Reading a pectinesterase interface through side-chain swaps

The target is a pectinesterase from the nightshade family, Solanaceae, and the sequence used here may cover just one domain of it. Its site is mostly helical, with small polar side chains, hydrophobic patches and charged groups lying close together. The binder is a 78-residue helical minibinder. Nothing here is measured in an experiment: the structures and the effects on binding are all computed predictions.

Target sequence: MASHFSLAILSLFLFFTFSYAKNHHHLHFPPEIRGACKASREPSTCEASFHHHLPSNPTTLQIIHLALGLSSQKLTKAQAMVKDILNVSAGNLNLTVAAKNCMEGLESSEYRFKQTADHALPGGKMKDARAWMSAALGYQHGCSSGLQKVNDTVQVRKTIVFVDSLIGFTSNTLGMLMNYDIHGSKTGSWGPPKTERDGFWEGVRGTRYDRTKPIVVCESRQNKRKKN

Starting binder, the first lead: MTKENLKEALKILEEFAEKVKESGNSSSLNSEAKDVAKKLVMLDVDDEDLIDFIDMLGDSMPAALARAIARVKKALKE

In silico complex, binder last:
């Protein structure tokens, strides 16, 4: 009797979840956004993140500008969250150092976002845009890795989640820049990044990123020297 | 928040809630909870209370997820 009920309930559950999942995979976005989001490691999340803020027939370059703008908005909020950690870190040296290092990295990311938006994209300098956004992404990874080492509180854990979502936005933007540079505006050939330079980070085991050597350790002068 | 993003967030939350119910307590749920929270933030469904479940282990996570789901459903009706 109980086993019979359990099987019937399980069958209905599987049928319901199958039908429900099929109905919710069909998102209605401009086809241009779907095309550009082929550059993302998470295409469905990329498509959803645009919130229909685009004109009805956006160019691929307009989509890249919006992606960078959305990334910049998340960067500003990430900076505020890390500043809040720093403001309450007194008496915890490891947390203070981690928060300060992350702030420096996010400032370096902000500089790179600004150079991309104000100079590289208006000037058609896609290789500069790719390099600047790749550096920005590296600084954000350094921030996330550094905060993981002091991940003792709800506040720090929520901040790490937010920085990881910023990394997602930055990675999407970088992937679009890489594909635009290599393949042009027609997204038929577009695909996700395959290298860390272009935004593909598999985590500790599979990445060339050394988590014990943070990119953001007071090297903003070197990043400016490369650009200056 | 848009209604489309709220619908996607609801789908993600409900799928995770079912997994939590089926799996019980396991360390893999902590990693998946963080990934769900990341996706909610990317959808601009990131009210501080909505992602509280990332700190709820064991018996508390189902309740925190139920509260998050109820809040998204309320937002969809507004």
């Amino acid at each position: 009797m109980a086993s019979h009920f359990s099987l019937a309930i399980l069958s209905l559950f599987l049928f319901f979840t199958f039908s429900y999942a099929k109905n919710h995979h069909h998102l209605h976005f401009p086809p241009e956004i779907r095309g550009a989001c082929k550059a993302s490691r998470e295409p469905s999340t990329c498509e959803a993140s645009f919130h229909h803020h685009l004109p009805s027939n956006p160019t691929t370059l307009q989509i890249i500008h919006l992606a960078l703008g959305l990334s910049s908005q998340k960067l500003t909020k990430a900076q505020a969250m890390v500043k809040d950690i720093l403001n309450v870190s007194a008496g915890n040296l490891n947390l203070t150092v981690a928060a300060k290092n992350c702030m420096e990295g996010l400032e370096s990311s902000e500089y790179r976002f600004k150079q991309t938006a104000d100079h590289a994209l208006p000037g058609g300098k896609m290789k500069d845009a790719r390099a600047w956004m790749s550096a920005a992404l590296g600084y954000q990874h350094g921030c996330s890795s550094g905060l993981q080492k002091v991940n003792d509180t709800v506040q720090v854990r929520k901040t790490i989640v937010f920085v990881d979502s910023l990394i997602g936005f930055t990675s999407n933007t970088l992937g679009m820049l890489m594909n635009y540079d290599i393949h042009g505006s027609k997204t038929g050939s577009w695909g996700p990044p395959k290298t860390e330079r272009d935004g593909f980070w598999e985590g500790v085991r599979g990445t060339r990123y050394d988590r014990t050597k943070p990119i953001v350790v007071c090297e903003s002068r070197q990043n400016k020297r490369k650009k200056n | 928040m848009t209604k489309e993003n709220l619908k996607e967030a609801l789908k993600i939350l409900e799928e995770f809630a079912e997994k939590v119910k089926e799996s019980g307590n396991s360390s893999s749920l902590n990693s998946e909870a963080k990934d769900v929270a990341k996706k909610l933030v990317m959808l601009d469904v990131d009210d501080e209370d909505l992602i509280d479940f990332i700190d709820m282990l064991g018996d508390s996570m189902p309740a925190a997820l139920a509260r998050a789901i109820a809040r998204v459903k309320k937002a969809l009706k507004e």

The binder's I54, in helix 3, rests against the target's R157 and K158. Does I54Q reduce affinity? Yes, predicted affinity falls, and the starting binder stays the current lead. The variant cannot be placed reliably on the target. Arginine and lysine have long hydrocarbon stems beneath their charged tips, and these may suit a hydrophobic neighbour better than a polar amide.

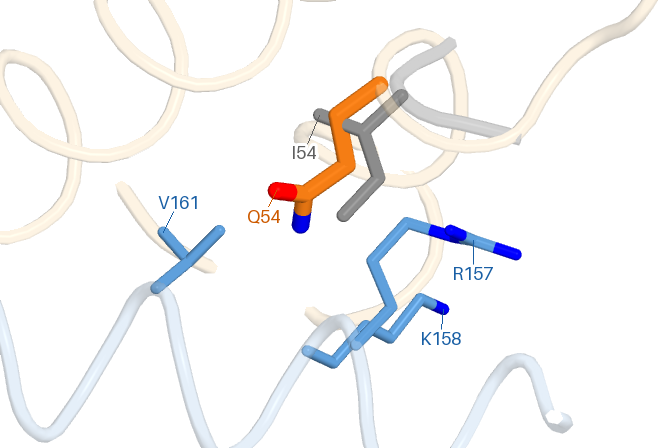
I54Q beside target R157, K158 and V161, with the old side chain gray, the new one orange and target residues blue. Each close-up shows one of several predicted models, with close polar atoms joined by dashes; the text goes by what most predictions agree on, which may be fewer bonds.

The next design combines L10N, I54S and D55E. Binder L10, in helix 1, has no lasting target contact, I54 lies on target R157 and K158, and its neighbour D55 touches target V154 and forms a salt bridge with R157. True or false: these swaps boost affinity? False; predicted affinity goes down. No dependable bound arrangement emerges. Another polar residue at 54 is a plausible cause, but the three swaps cannot be separated.

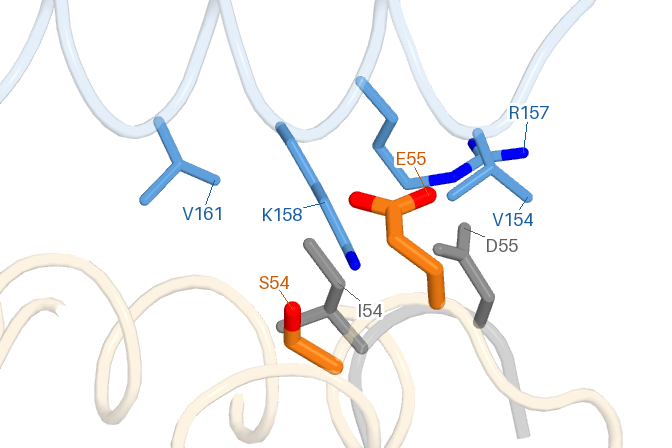
D55E and I54S near target V154, R157, K158 and V161.

E14V replaces a glutamate in binder helix 1 that has no regular partner on the target. How does it stack up against the current lead? Roughly level in predicted binding, so it is not kept. Valine finds no partner either, which may explain the tie, although binder D44 loses its hydrogen bond to target H51.

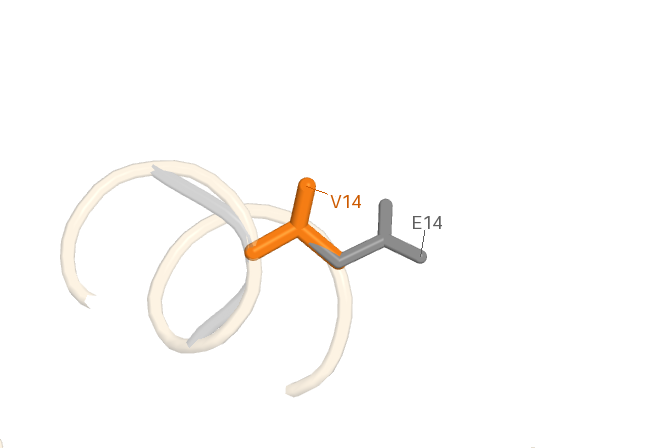
E14V, with no target residue close enough to draw.

Binder M42, in helix 2, nestles among target T45, S165, G168 and F169. How would you sum up the consequence of M42D? Reduced binding is predicted, and the binder's placement becomes uncertain. A short, charged aspartate probably cannot fill the space that flexible methionine occupies, and it is costly to take out of water.

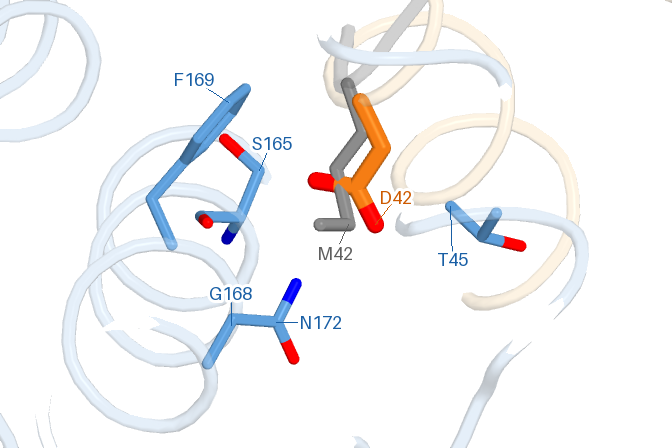
M42D among target T45, S165, G168, F169 and N172.

Binder N5, in helix 1, hydrogen-bonds to target H51 and the backbone of A48. Does N5S leave affinity unchanged? No, predicted affinity increases greatly, and this design becomes the current lead. Serine keeps the same hydrogen bonds, while binder K39 settles against target T45 and binder D46 loses its salt bridge to target K77. The shorter side chain may let the helices seat better, though the contacts alone do not explain so large a gain.

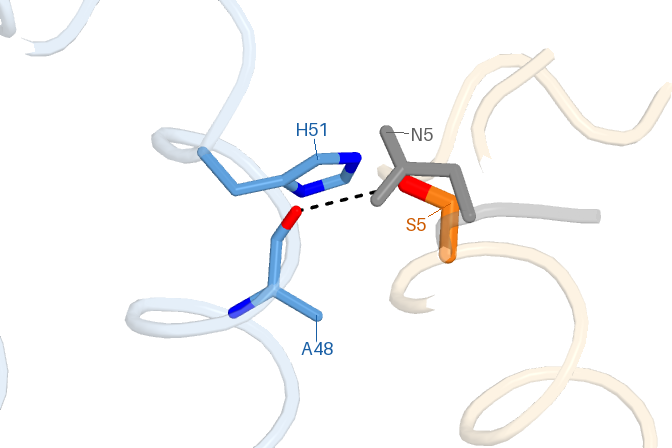
N5S beside target A48 and H51.

Binder S28, in helix 2, makes no consistent contact with the target. What is S28A likely to do to binding? Little or nothing, by prediction, and the swap is set aside. Alanine also stays free of the target. Elsewhere, binder T2 meets target H52 and binder E48 gains a backbone hydrogen bond with target K158, so added contacts need not mean a better design.

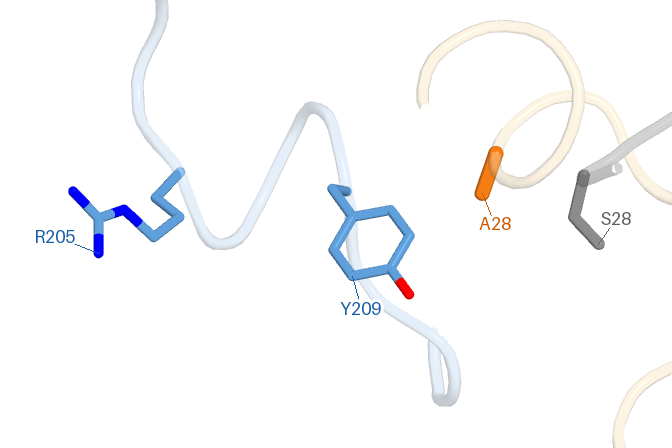
S28A with target R205 and Y209.

Now take E18K, I54F and S60D together. In the current lead, I54 only grazes target V161, while E18 in helix 1 and S60 in helix 4 have no stable target partners. Do these swaps reduce affinity? No, computed affinity stays about where it is, and the lead is unchanged. F54 leans on target R157, K18 and D60 stay unengaged, and binder V41 loses a backbone hydrogen bond with target K74. The gain and loss may offset each other.

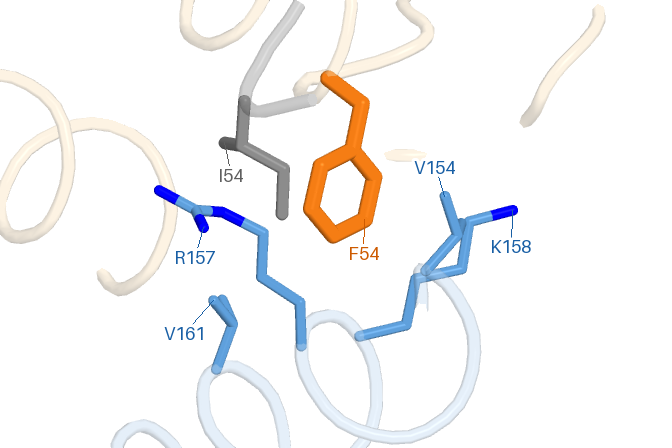
I54F near target V154, R157, K158 and V161.

Binder M61, in helix 4, has no sustained contact with the target. True or false: M61R would boost affinity? False; predicted affinity drops sharply, and no trustworthy bound structure is found. There is no direct contact to lose, so perhaps methionine supports the binder's own fold in a way that charged arginine cannot.

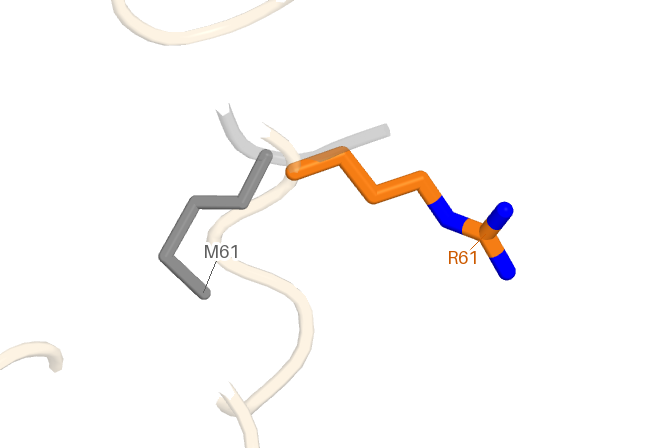
M61R, with no target residue within drawing distance.

Binder L57, in the loop after helix 3, just brushes target R157. How does L57Q compare with the current lead? It falls far behind in predicted binding. Glutamine presses against R157, but the binder shifts: its A33 meets target Y209 and its K34 pairs with target D210. Meanwhile binder S5 loses its bond to target A48, and binder E8 and A37 leave target S44 and V161. Leucine may help hold the shape that fits the original site.

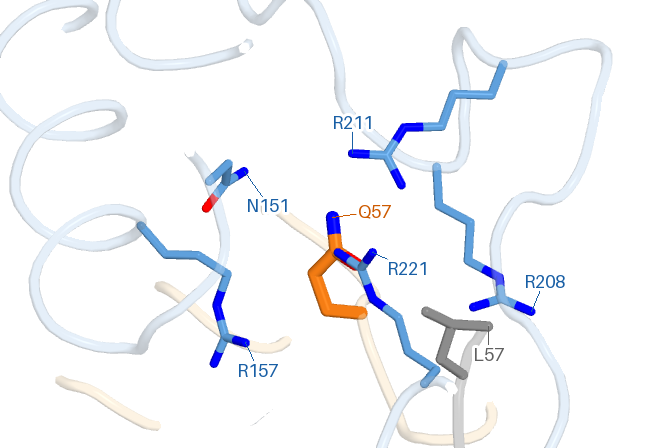
L57Q with target N151, R157, R208, R211 and R221.

S60D now comes alone, at the helix 4 serine that lacks a target partner. How would you summarise its effect? Predicted binding is essentially unaltered, and the lead stands. Aspartate makes no steady contact either, so its charge is probably accommodated by water.

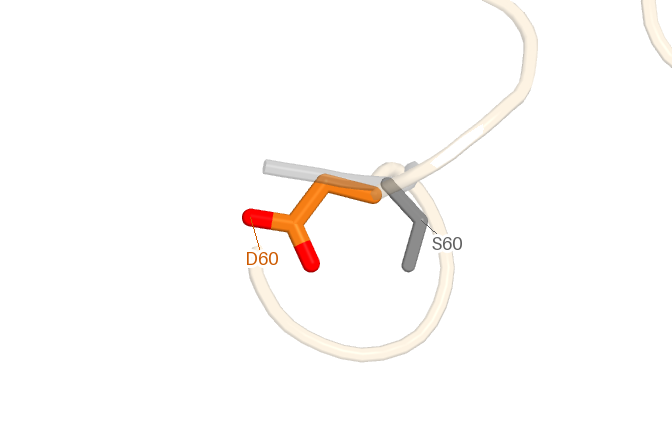
S60D, with no target residue near enough to show.

M56F, M61A and P62E change a binder loop residue and two in helix 4, none in regular contact with the target. Do they leave affinity intact? No, modelled affinity drops. The new residues remain off the target, and binder T2 picks up target H52, which does not explain the decline. Losing M61 again fits a structural role, but either companion swap could contribute.

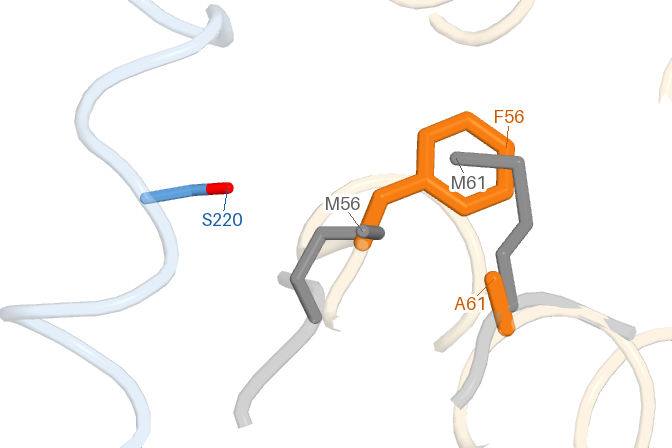
M56F and M61A with target S220.

Consider E18K, I54F and P62K. Of the original binder residues, only I54 reaches the target, lightly, at V161. What are these swaps likely to do? They are predicted to enhance binding greatly, and all three join N5S in the current lead. F54 spreads across target R157, K158 and V161, and binder D55 now lies against R157, although binder A37 and I51 lose their packing. K18 and K62 have no steady target contacts.

The broad aromatic ring plausibly suits this patch of stems and valine. Yet E18K and I54F gave no gain when accompanied by S60D instead of P62K, so the credit belongs to the combination.

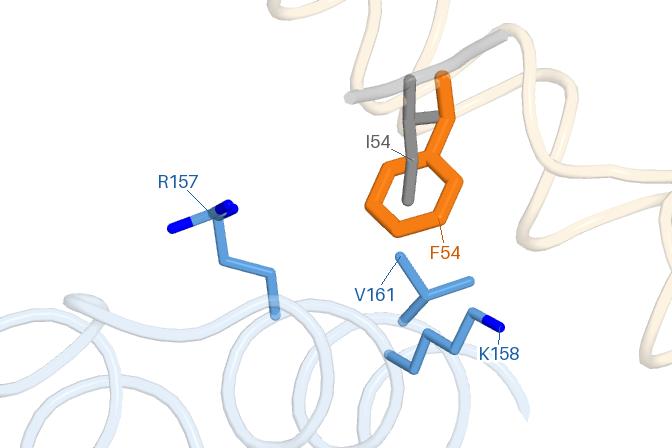
I54F beside target R157, K158 and V161.

N30D, in binder helix 2, comes with S60D and M61R in helix 4, all at positions without lasting target contacts. Does this set reduce affinity? Yes, the prediction is weaker. The new side chains stay unengaged, but binder D44 leaves target H51, binder V41 loses its bond to target K74, and binder D35 approaches the like-charged target E42. Binder T2 and E4 do gain contacts with target histidines. M61R is a suspect, given its effect alone, though it is not isolated here.

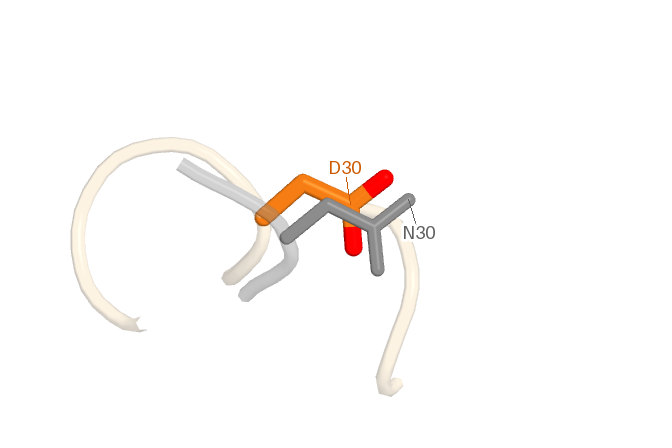
N30D, with no target residue close enough to appear.

Binder E8, in helix 1, touches target S44 and A48; binder L43, in helix 2, sits on target T45 and A48; and F54 covers target R157, K158 and V161. True or false: E8F, L43D and F54L together boost affinity? False; predicted affinity falls steeply, leaving no reliable placement. Putting a charge where leucine packs is a likely cost, though extra bulk at 8 or the missing ring at 54 could also matter.

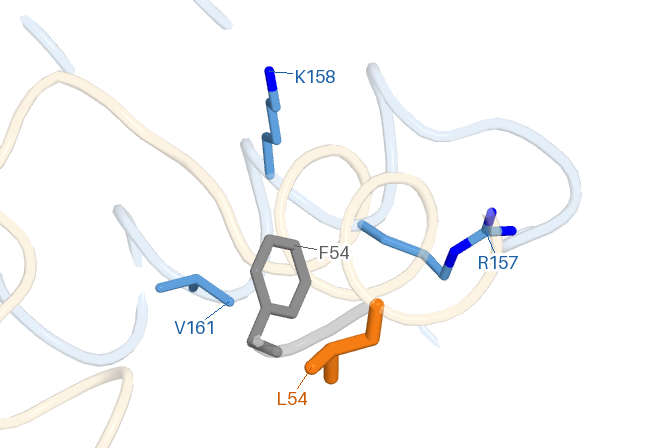
F54L near target R157, K158 and V161.

S28A returns, and the helix 2 serine still has no target partner. How does it stack up against the current lead? Behind it, in predicted binding. Alanine makes no steady contact, but binder S5 loses its bond to target A48, F54 slips off target K158, and binder D35 nears target E42, even as binder A37 and I51 regain their packing. The cause of these distant changes is unclear, but a swap that is neutral in one background can evidently be costly in another.

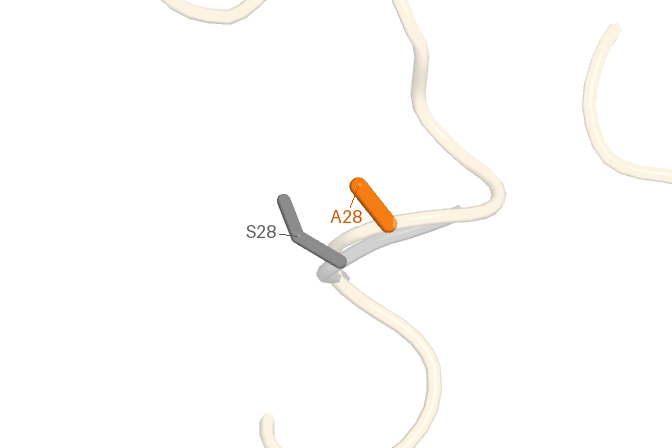
S28A, with no target residue in drawing range.

Binder I12, in helix 1, skims target T45. Binder V41, in helix 2, lies against target F162 and S165 and has a backbone hydrogen bond with K74, while F54 spans target R157, K158 and V161. How would you sum up I12L, V41Y and F54E? Reduced binding is predicted, so the lead holds. L12 still skims T45, and Y41 keeps the K74 bond while resting on V161 and F162. E54 forms a salt bridge with R157, as does binder D46 with target K77. These charge pairs may not repay the lost aromatic packing, though the other swaps could share the blame.

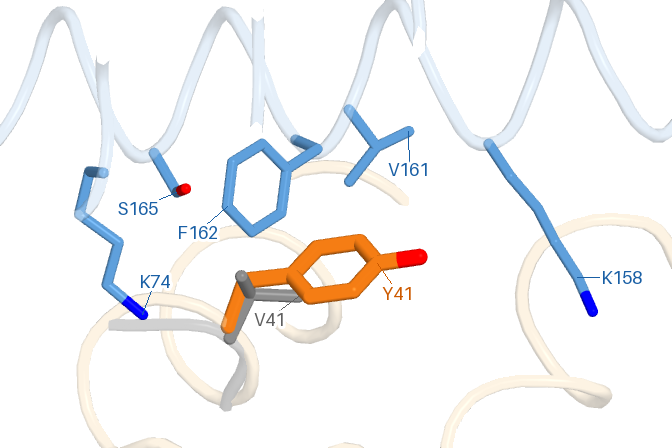
V41Y among target K74, K158, V161, F162 and S165.

The best design overall carries N5S, E18K, I54F and P62K. It is predicted to bind far better than the start, with a confidently modelled interface.

Its sequence: MTKESLKEALKILEEFAKKVKESGNSSSLNSEAKDVAKKLVMLDVDDEDLIDFFDMLGDSMKAALARAIARVKKALKE

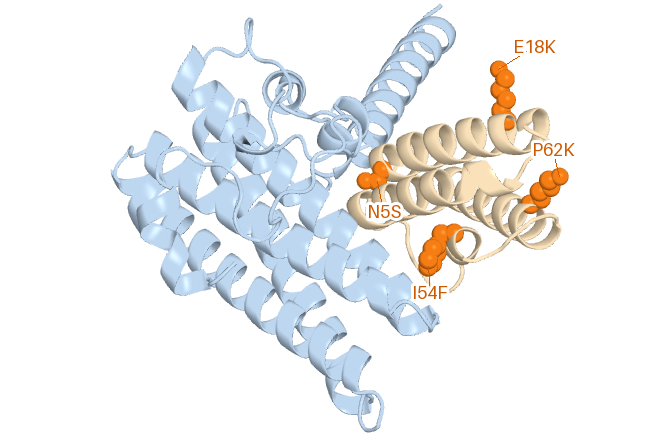
The whole final complex, with the target pale blue, the binder pale orange and the side chains changed by N5S, E18K, I54F and P62K as orange spheres.

Against this target, the predictions favor a hydrophobic centre on binder helix 2: methionine at 42 among target T45, S165, G168 and F169, flanked by V41 and L43, which are only varied alongside other swaps. They favor a small hydrogen-bonding serine at 5, facing the backbone of target A48. At 54 they favor phenylalanine across target R157, K158 and V161, in the company of lysines at 18 and 62. Around these, binder K39, D44, D52 and D55 pair with the opposite charges of target E42, K74, K158 and R157, respectively, though none of these pairs is tested alone.

The predictions argue against aspartate in the hydrophobic centre, polar or acidic residues at 54, and the tested replacements of binder L57 and M61, which seem to matter despite having little or no contact with the target.